Client: A binder to the large ribosomal subunit protein uL23 faces a site that mixes exposed hydrophobic side chains with acidic and basic ones. How can a nanobody cover the former while accommodating the charges?

The target is: MTAISLHDVLLRPVISEKSMAETERGNYTFAVRRDANKFEIKAAVEGAFKVTVLDVRVQSVKPKQKRRGRRTPGIVPGWRKAVVSIAPGQKIELFEAV

The starting nanobody is: QVQLVESGGGLVQAGGSLRLSCAASGFTDNLDWMAWFRRAPGKEREFVAAIFLSSGKTFYTDSVKGRFTISRDHAKNTVSLQMNSLRPEDTAVYYCATRDKIDLKGYWGQGTRVTVSA

Predicted structure:
């Protein structure tokens, strides 16, 4: 079967006021493939940005069903969020990945 | 669609100042942030500064902290970049960028040239 490339693990940076504030603490947030595990995420970040990853925390963001104002119920699909901590003195510029 | 037009570029001596402006037009109701990037000759585009439009929270790349200030004018859908204490390494084409928060589509201006002479 087709192997999943590590280059396909990171979908996009998550850029919000909160995630940008976390970069000051060495923490960087990405949307990742739903089936990615922590080891794959670590490898993808280290390869893409040439940094050392110390920790990976993952969270599934649940699907949301839109309520009021909808004739047909719709679902905002869930997704997987990864918060990656990197070694002191290193930096990822999330806006460069935009 | 969103259109971004930069202005304010030019030639300035090292130590001098310039103020860039970026005007957004079109469907601007859902813009998340506005940001400045720059591309020096022979180099990749790099992030300079950003402002979140709802809160006014700002972020800067390290090399410009204390020298550059990004600000917004709510009445004009305009974001400005005040660039002080300019150095020759700040020479680049400066681009304005934004993102629609609903579809996450990004938009870029055509750029304004800044040249800092020794």
């Amino acid at each position: 079967m087709t192997a999943i490339s590590l280059h396909d693990v990171l979908l996009r940076p998550v850029i919000s006021e909160k995630s940008m504030a976390e970069t000051e603490r060495g923490n960087y947030t990405f949307a990742v493939r739903r089936d990615a595990n922590k080891f794959e995420i670590k490898a993808a970040v280290e390869g893409a940005f040439k940094v050392t990853v110390l920790d990976v925390r993952v969270q599934s963001v649940k699907p949301k069903q839109k309520r009021r104002g909808r004739r047909t119920p719709g679902i905002v699909p869930g997704w997987r969020k990864a918060v990656v901590s990197i070694a002191p003195g290193q930096k990822i510029e999330l806006f460069e990945a935009v | 669609q969103v259109q971004l037009v930069e202005s304010g570029g030019g030639l300035v001596q090292a130590g001098g100042s310039l103020r860039l402006s970026c005007a957004a037009s079109g469907f601007t109701d859902n813009l998340d942030w506005m940001a400045w990037f720059r591309r020096a000759p022979g180099k990749e585009r790099e992030f300079v500064a950003a402002i979140f439009l709802s809160s006014g929270k700002t972020f800067y790349t390290d090399s410009v902290k204390g020298r550059f200030t990004i600000s917004r004018d709510h009445a004009k859908n305009t974001v400005s970049l005040q660039m002080n204490s300019l150095r020759p390494e700040d020479t680049a084409v400066y681009y304005c960028a934004t993102r629609d928060k609903i579809d996450l589509k990004g938009y870029w201006g055509q750029g304004t040239r800044v040249t800092v002479s020794a």

Consultant: Every structure and effect on binding here is a computational prediction, not an experimental measurement. Numbering is sequential along each chain, not by an antibody scheme. At the start, binder W33, F37, F47 and A50 surround target F95, while binder D62 forms a salt bridge with target K91. Each design is compared with the template, the best design so far.

Client: What do F52L, S55G and F59T do together in CDR2?

Consultant: The modelled interaction gets much weaker. In the template, binder F52 rests against target S16, E17 and M20, S55 hydrogen-bonds to E17, and F59 covers M20. All three side chains shrink, plausibly stripping away packing and a hydrogen bond, but the variant cannot be placed reliably, so its contacts are unknown.

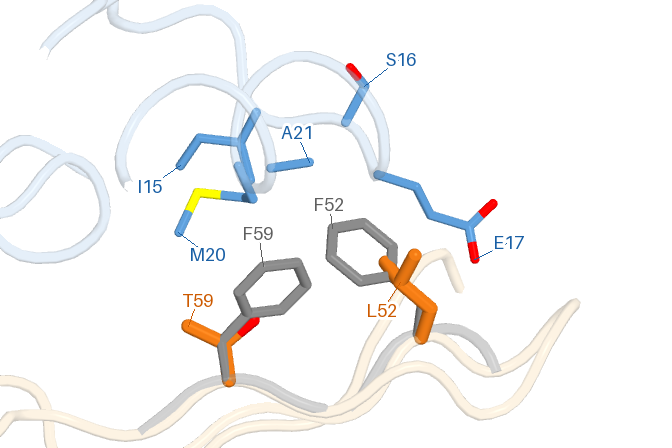
F52L and F59T are overlaid on the template's pose near target S16, E17 and M20, with old side chains gray, new ones orange and target residues blue. In every panel, a dashed line is a polar contact in that particular model; some don't hold up in repeat predictions, and the text doesn't count them.

Client: And F52Y and S55D, with L104K in CDR3?

Consultant: This design scores far below the template, with no dependable binding geometry. Aspartate would put a negative charge beside target E17, the serine's former partner. Lysine would bring a positive one toward target R12, which binder L104 grazes. Repulsion is plausible, but the tyrosine could also contribute.

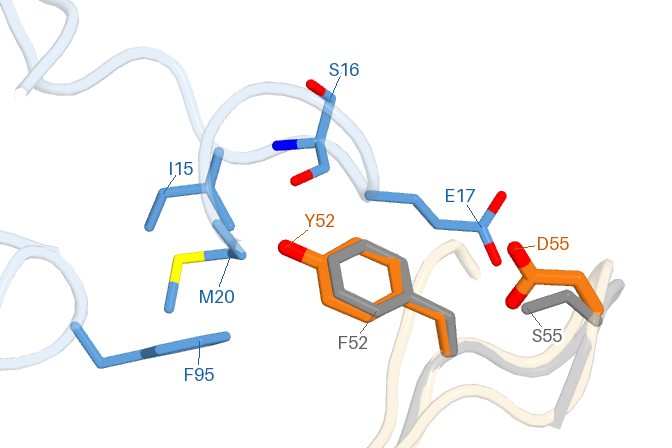
F52Y and S55D are superimposed on the template's pose beside target S16, E17 and M20.

Client: What about D32M and W33M in CDR1, plus S55K?

Consultant: The calculation strongly disfavors them and finds no convincing arrangement. The mutations replace binder D32, which brushes target I15, the indole lying on target F95, and the hydroxyl bonded to target E17. Flexible methionine may be a poor substitute for a broad ring, though its effect is not isolated.

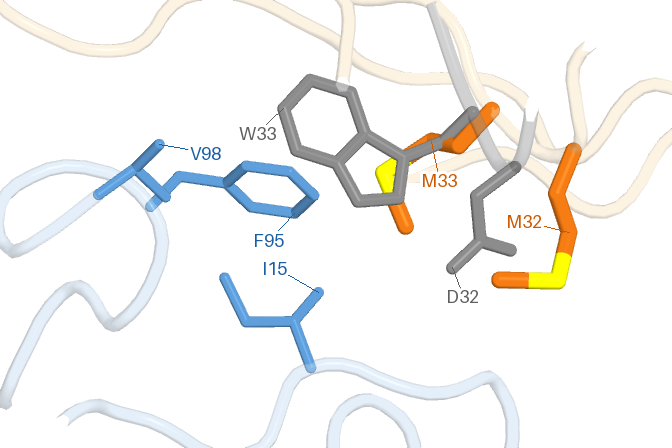
W33M and D32M are laid over the template's pose near target I15, F95 and V98.

Client: How does F52L fare alone?

Consultant: The predicted effect is strongly negative, and the binder's position becomes uncertain. Leucine remains hydrophobic, so the surface formed by target S16, E17 and M20 seems to need phenylalanine's size or flat face as well.

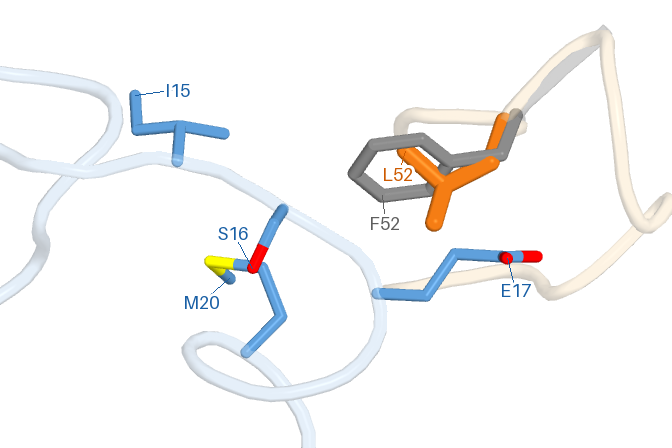
F52L is set on the template's pose against target I15, S16, E17 and M20.

Client: What happens with W33Y?

Consultant: The modelled interaction gets stronger, and this design becomes the template. Binder W33 packs against target F95, whereas Y33 lies against both F95 and I15. The smaller aromatic ring may settle more readily between these two hydrophobic side chains.

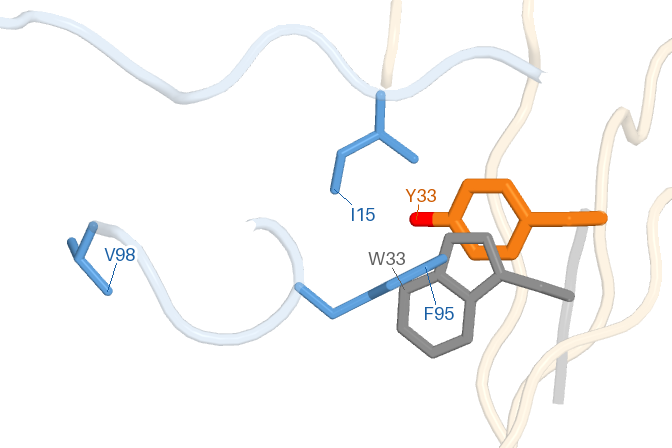
W33Y is shown with target I15, F95 and V98.

Client: What about Y33G, A50V in CDR2 and D103E in CDR3?

Consultant: The design scores far below the new template and has no trustworthy placement. Glycine removes the ring touching target I15 and F95, valine adds bulk where binder A50 meets F95, and glutamate lengthens the acid paired with target R68. A cavity, crowding or a displaced charge could each contribute.

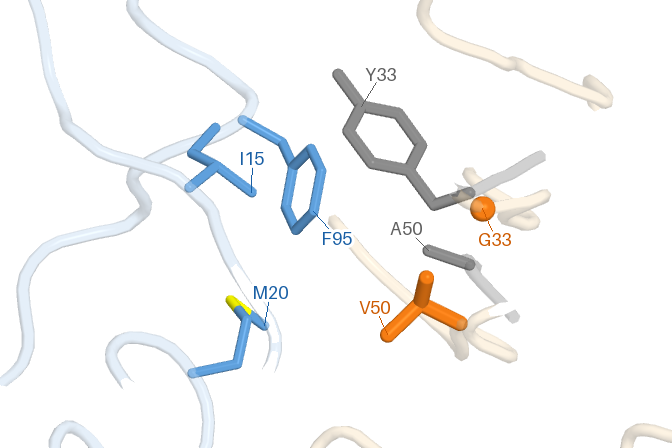
Y33G and A50V appear beside target I15, M20 and F95.

Client: And D103E by itself?

Consultant: The modelled interaction gets weaker. Binder D103 forms a salt bridge with target R68, but E103 finds no lasting partner, and binder D100 loses its own bridge to R68. The charge is unchanged, so the extra methylene probably upsets the geometry of this cluster.

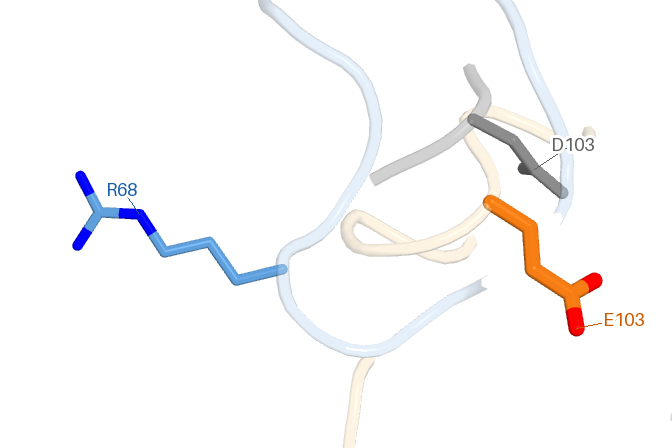
D103E is drawn with target R68.

Client: What does F52Y do alone?

Consultant: It is heavily disfavored by the calculation, leaving no reliable model of the complex. Tyrosine keeps the ring that covers target S16, E17 and M20 and adds only a hydroxyl. That group may lack room, or be buried without a hydrogen-bond partner.

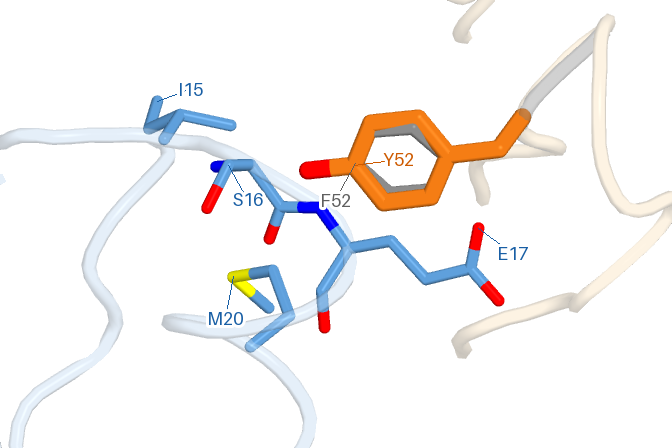
F52Y is overlaid on the template's pose near target I15, S16, E17 and M20.

Client: How about Y33W with I102V and D103E in CDR3?

Consultant: The predicted effect is large and negative. Binder W33 keeps target F95 but gives up tyrosine's contact with I15. V102 loses isoleucine's light touch on target K66, and E103 lacks the bridge to target R68. These separate losses may add up.

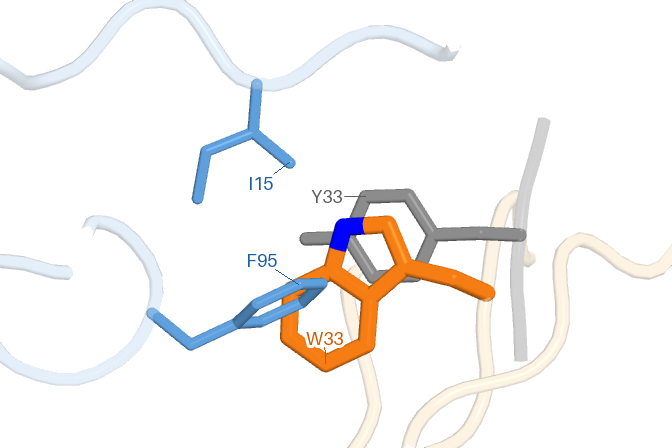
Y33W is shown beside target I15 and F95.

Client: What follows from F52R?

Consultant: The modelled interaction becomes far weaker, with no well-defined binding mode. Although arginine could in principle pair with target E17, it removes the phenyl ring lying across S16, E17 and M20. A flexible, charged side chain apparently cannot replace that packing.

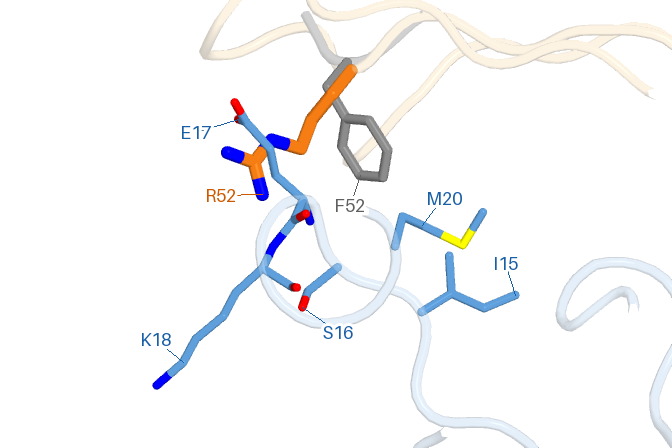
F52R is superimposed on the template's pose near target S16, E17, K18 and M20.

Client: And Y33W with K101E and D103E in CDR3?

Consultant: This design scores above the template, and all three mutations carry forward. Binder W33 now reaches target I15, F95 and V98. E101 grazes I15, where K101 had no stable contact, and E103 brushes target K66. Both salt bridges to target R68 disappear, but binder F52 gains I15, and binder R99 moves its hydrogen bond from the backbone of target I15 to that of P13.

Broader hydrophobic packing may outweigh the lost bridges. Since Y33W and D103E are disfavored alongside I102V, K101E may matter, perhaps by suiting a basic neighborhood, but no design tests it alone.

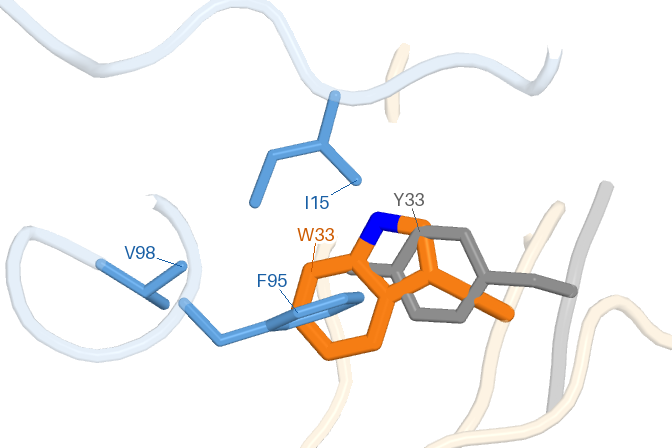
Y33W appears among target I15, F95 and V98.

Client: What about D29F in CDR1, with A50V and E101D?

Consultant: The calculation strongly disfavors the combination. Binder D29 only skims target R70, whereas F29 packs against R68 and R70 and makes a backbone hydrogen bond to R68. V50 still meets target F95, and D101 trades a glancing contact with target I15 for a salt bridge to K66.

Elsewhere, packing appears at target E17, A21 and G74, while binder F47, R99 and I102 lose contacts with target E96, P13 and K66, respectively. The contacts alone do not explain so large a drop.

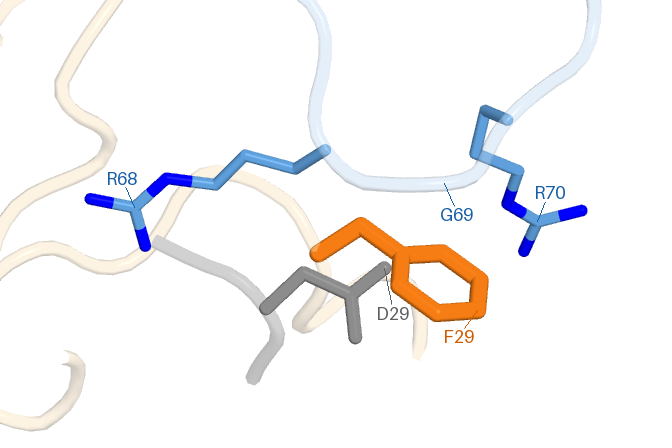
D29F is drawn beside target R68, G69 and R70.

Client: What does D32E do?

Consultant: The predicted effect is about neutral, and the template stays. Binder D32 has no persistent contact, and E32 only just reaches target I15, consistent with a peripheral position that accepts either acid.

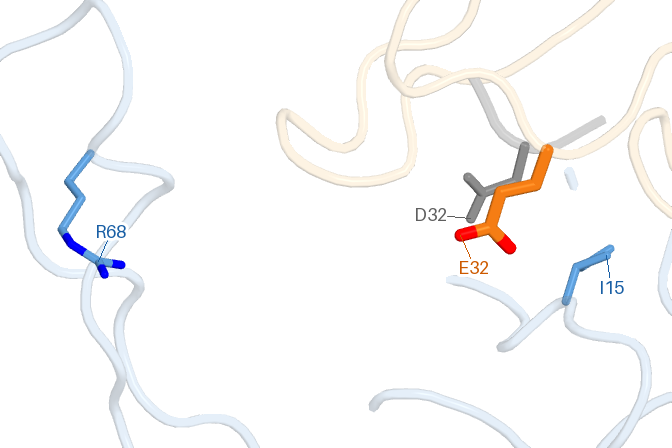
D32E is shown with target I15 and R68.

Client: And D29G and D32W, with K57H in CDR2?

Consultant: The design scores far below the template and cannot be positioned with confidence. Binder D29 and K57 only brush target R70 and E17, respectively, so lost contacts explain little. Glycine's flexibility or tryptophan's bulk might distort CDR1, and histidine would reduce the positive charge near E17.

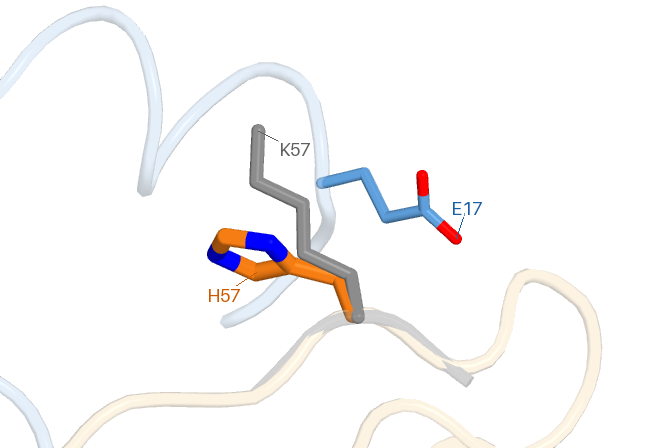
K57H is laid over the template's pose beside target E17.

Client: How does R99W in CDR3 fare?

Consultant: It scores about level with the template and is not carried forward. Arginine's hydrogen bond to the backbone of target P13 gives way to tryptophan packing against target R12. Binder F37 and R45 gain contacts with target V98, and binder F59 with F95, while binder I102 and L104 lose target K66 and R12. The gains and losses seem to cancel.

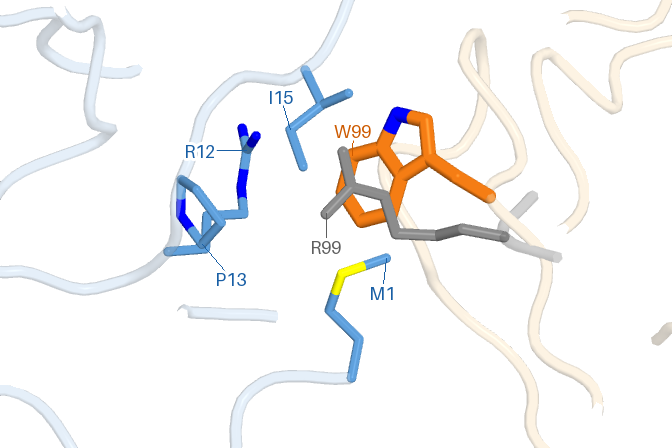
R99W appears near target R12, P13 and I15.

Client: What about F52N, S55N and I102E?

Consultant: The modelled interaction gets much weaker, and no credible placement emerges. Binder F52 covers target I15, S16, E17 and M20, S55 bonds to E17, and I102 leans on target K66. Making two hydrophobic side chains polar probably sacrifices packing, although the three effects cannot be separated.

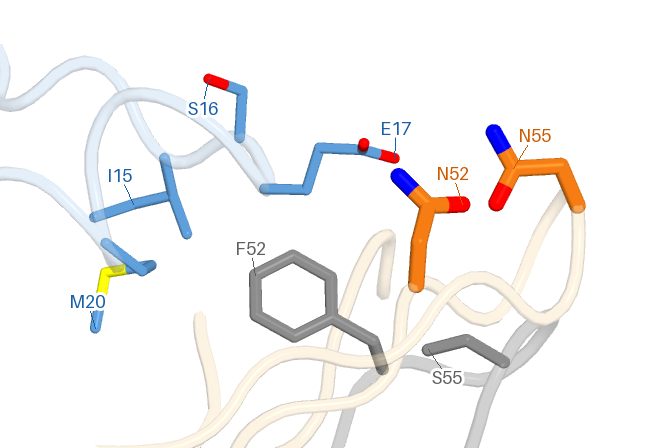
F52N and S55N are shown with target I15, S16, E17 and M20.

Client: And D29R?

Consultant: The predicted effect is negative. Binder D29 lightly touches target R70, while R29 grazes target R68 instead. Swapping an acid for a base near two arginines probably turns attraction into repulsion, even with little direct contact.

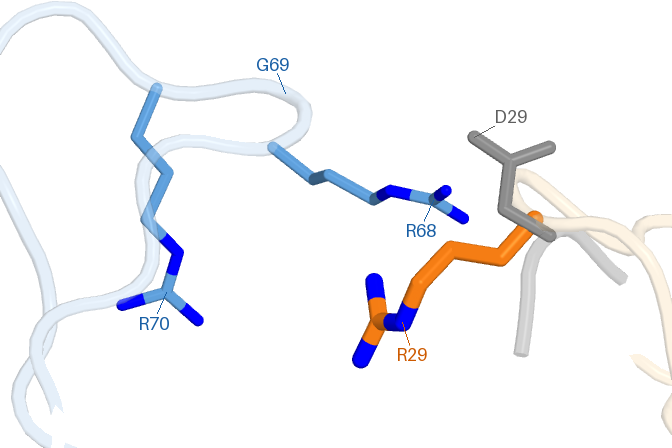
D29R is drawn near target R68, G69 and R70.

Client: Which design comes out best overall?

Consultant: The one produced by Y33W, K101E and D103E, which scores far above the start, with a moderately confident predicted interface. Because position 33 returns to tryptophan, only K101E and D103E distinguish it from the starting nanobody.

Its sequence is: QVQLVESGGGLVQAGGSLRLSCAASGFTDNLDWMAWFRRAPGKEREFVAAIFLSSGKTFYTDSVKGRFTISRDHAKNTVSLQMNSLRPEDTAVYYCATRDEIELKGYWGQGTRVTVSA

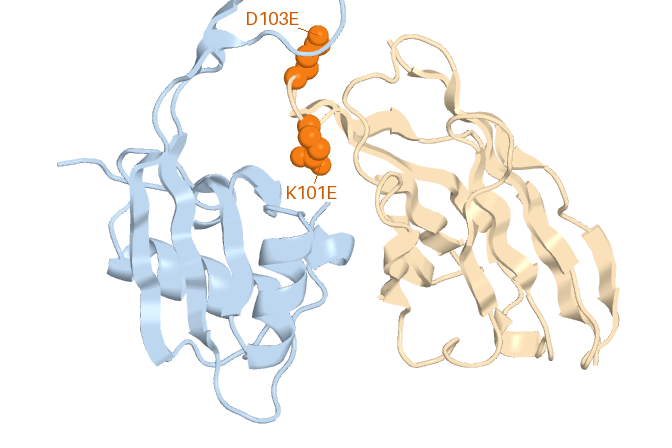
The whole final complex shows the target in pale blue and the binder in pale orange, with side chains that differ from the start as orange spheres.

Client: So what does this target want from a binder?

Consultant: The predictions favor aromatic cover over two hydrophobic patches. Binder W33, F37 and F47, with the small A50, surround target F95. Either tryptophan or tyrosine can serve at 33, depending on the surrounding sequence, and the favored ring in each comparison also reaches target I15. Binder F52 and F59 cover target M20, and position 52 appears especially demanding: leucine, tyrosine and arginine are each strongly disfavored.

Around this core, the favored model pairs binder S55 with target E17 and D62 with target K91, while binder I102 and L104 lie against target K66 and R12. Position 99 accepts arginine or tryptophan, and 32 either acid. The predictions favor glutamates at 101 and 103 together, though D103E alone is disfavored. They argue against replacing F52 or putting arginine at 29 and, less directly, against removing the ring at 33 or enlarging A50.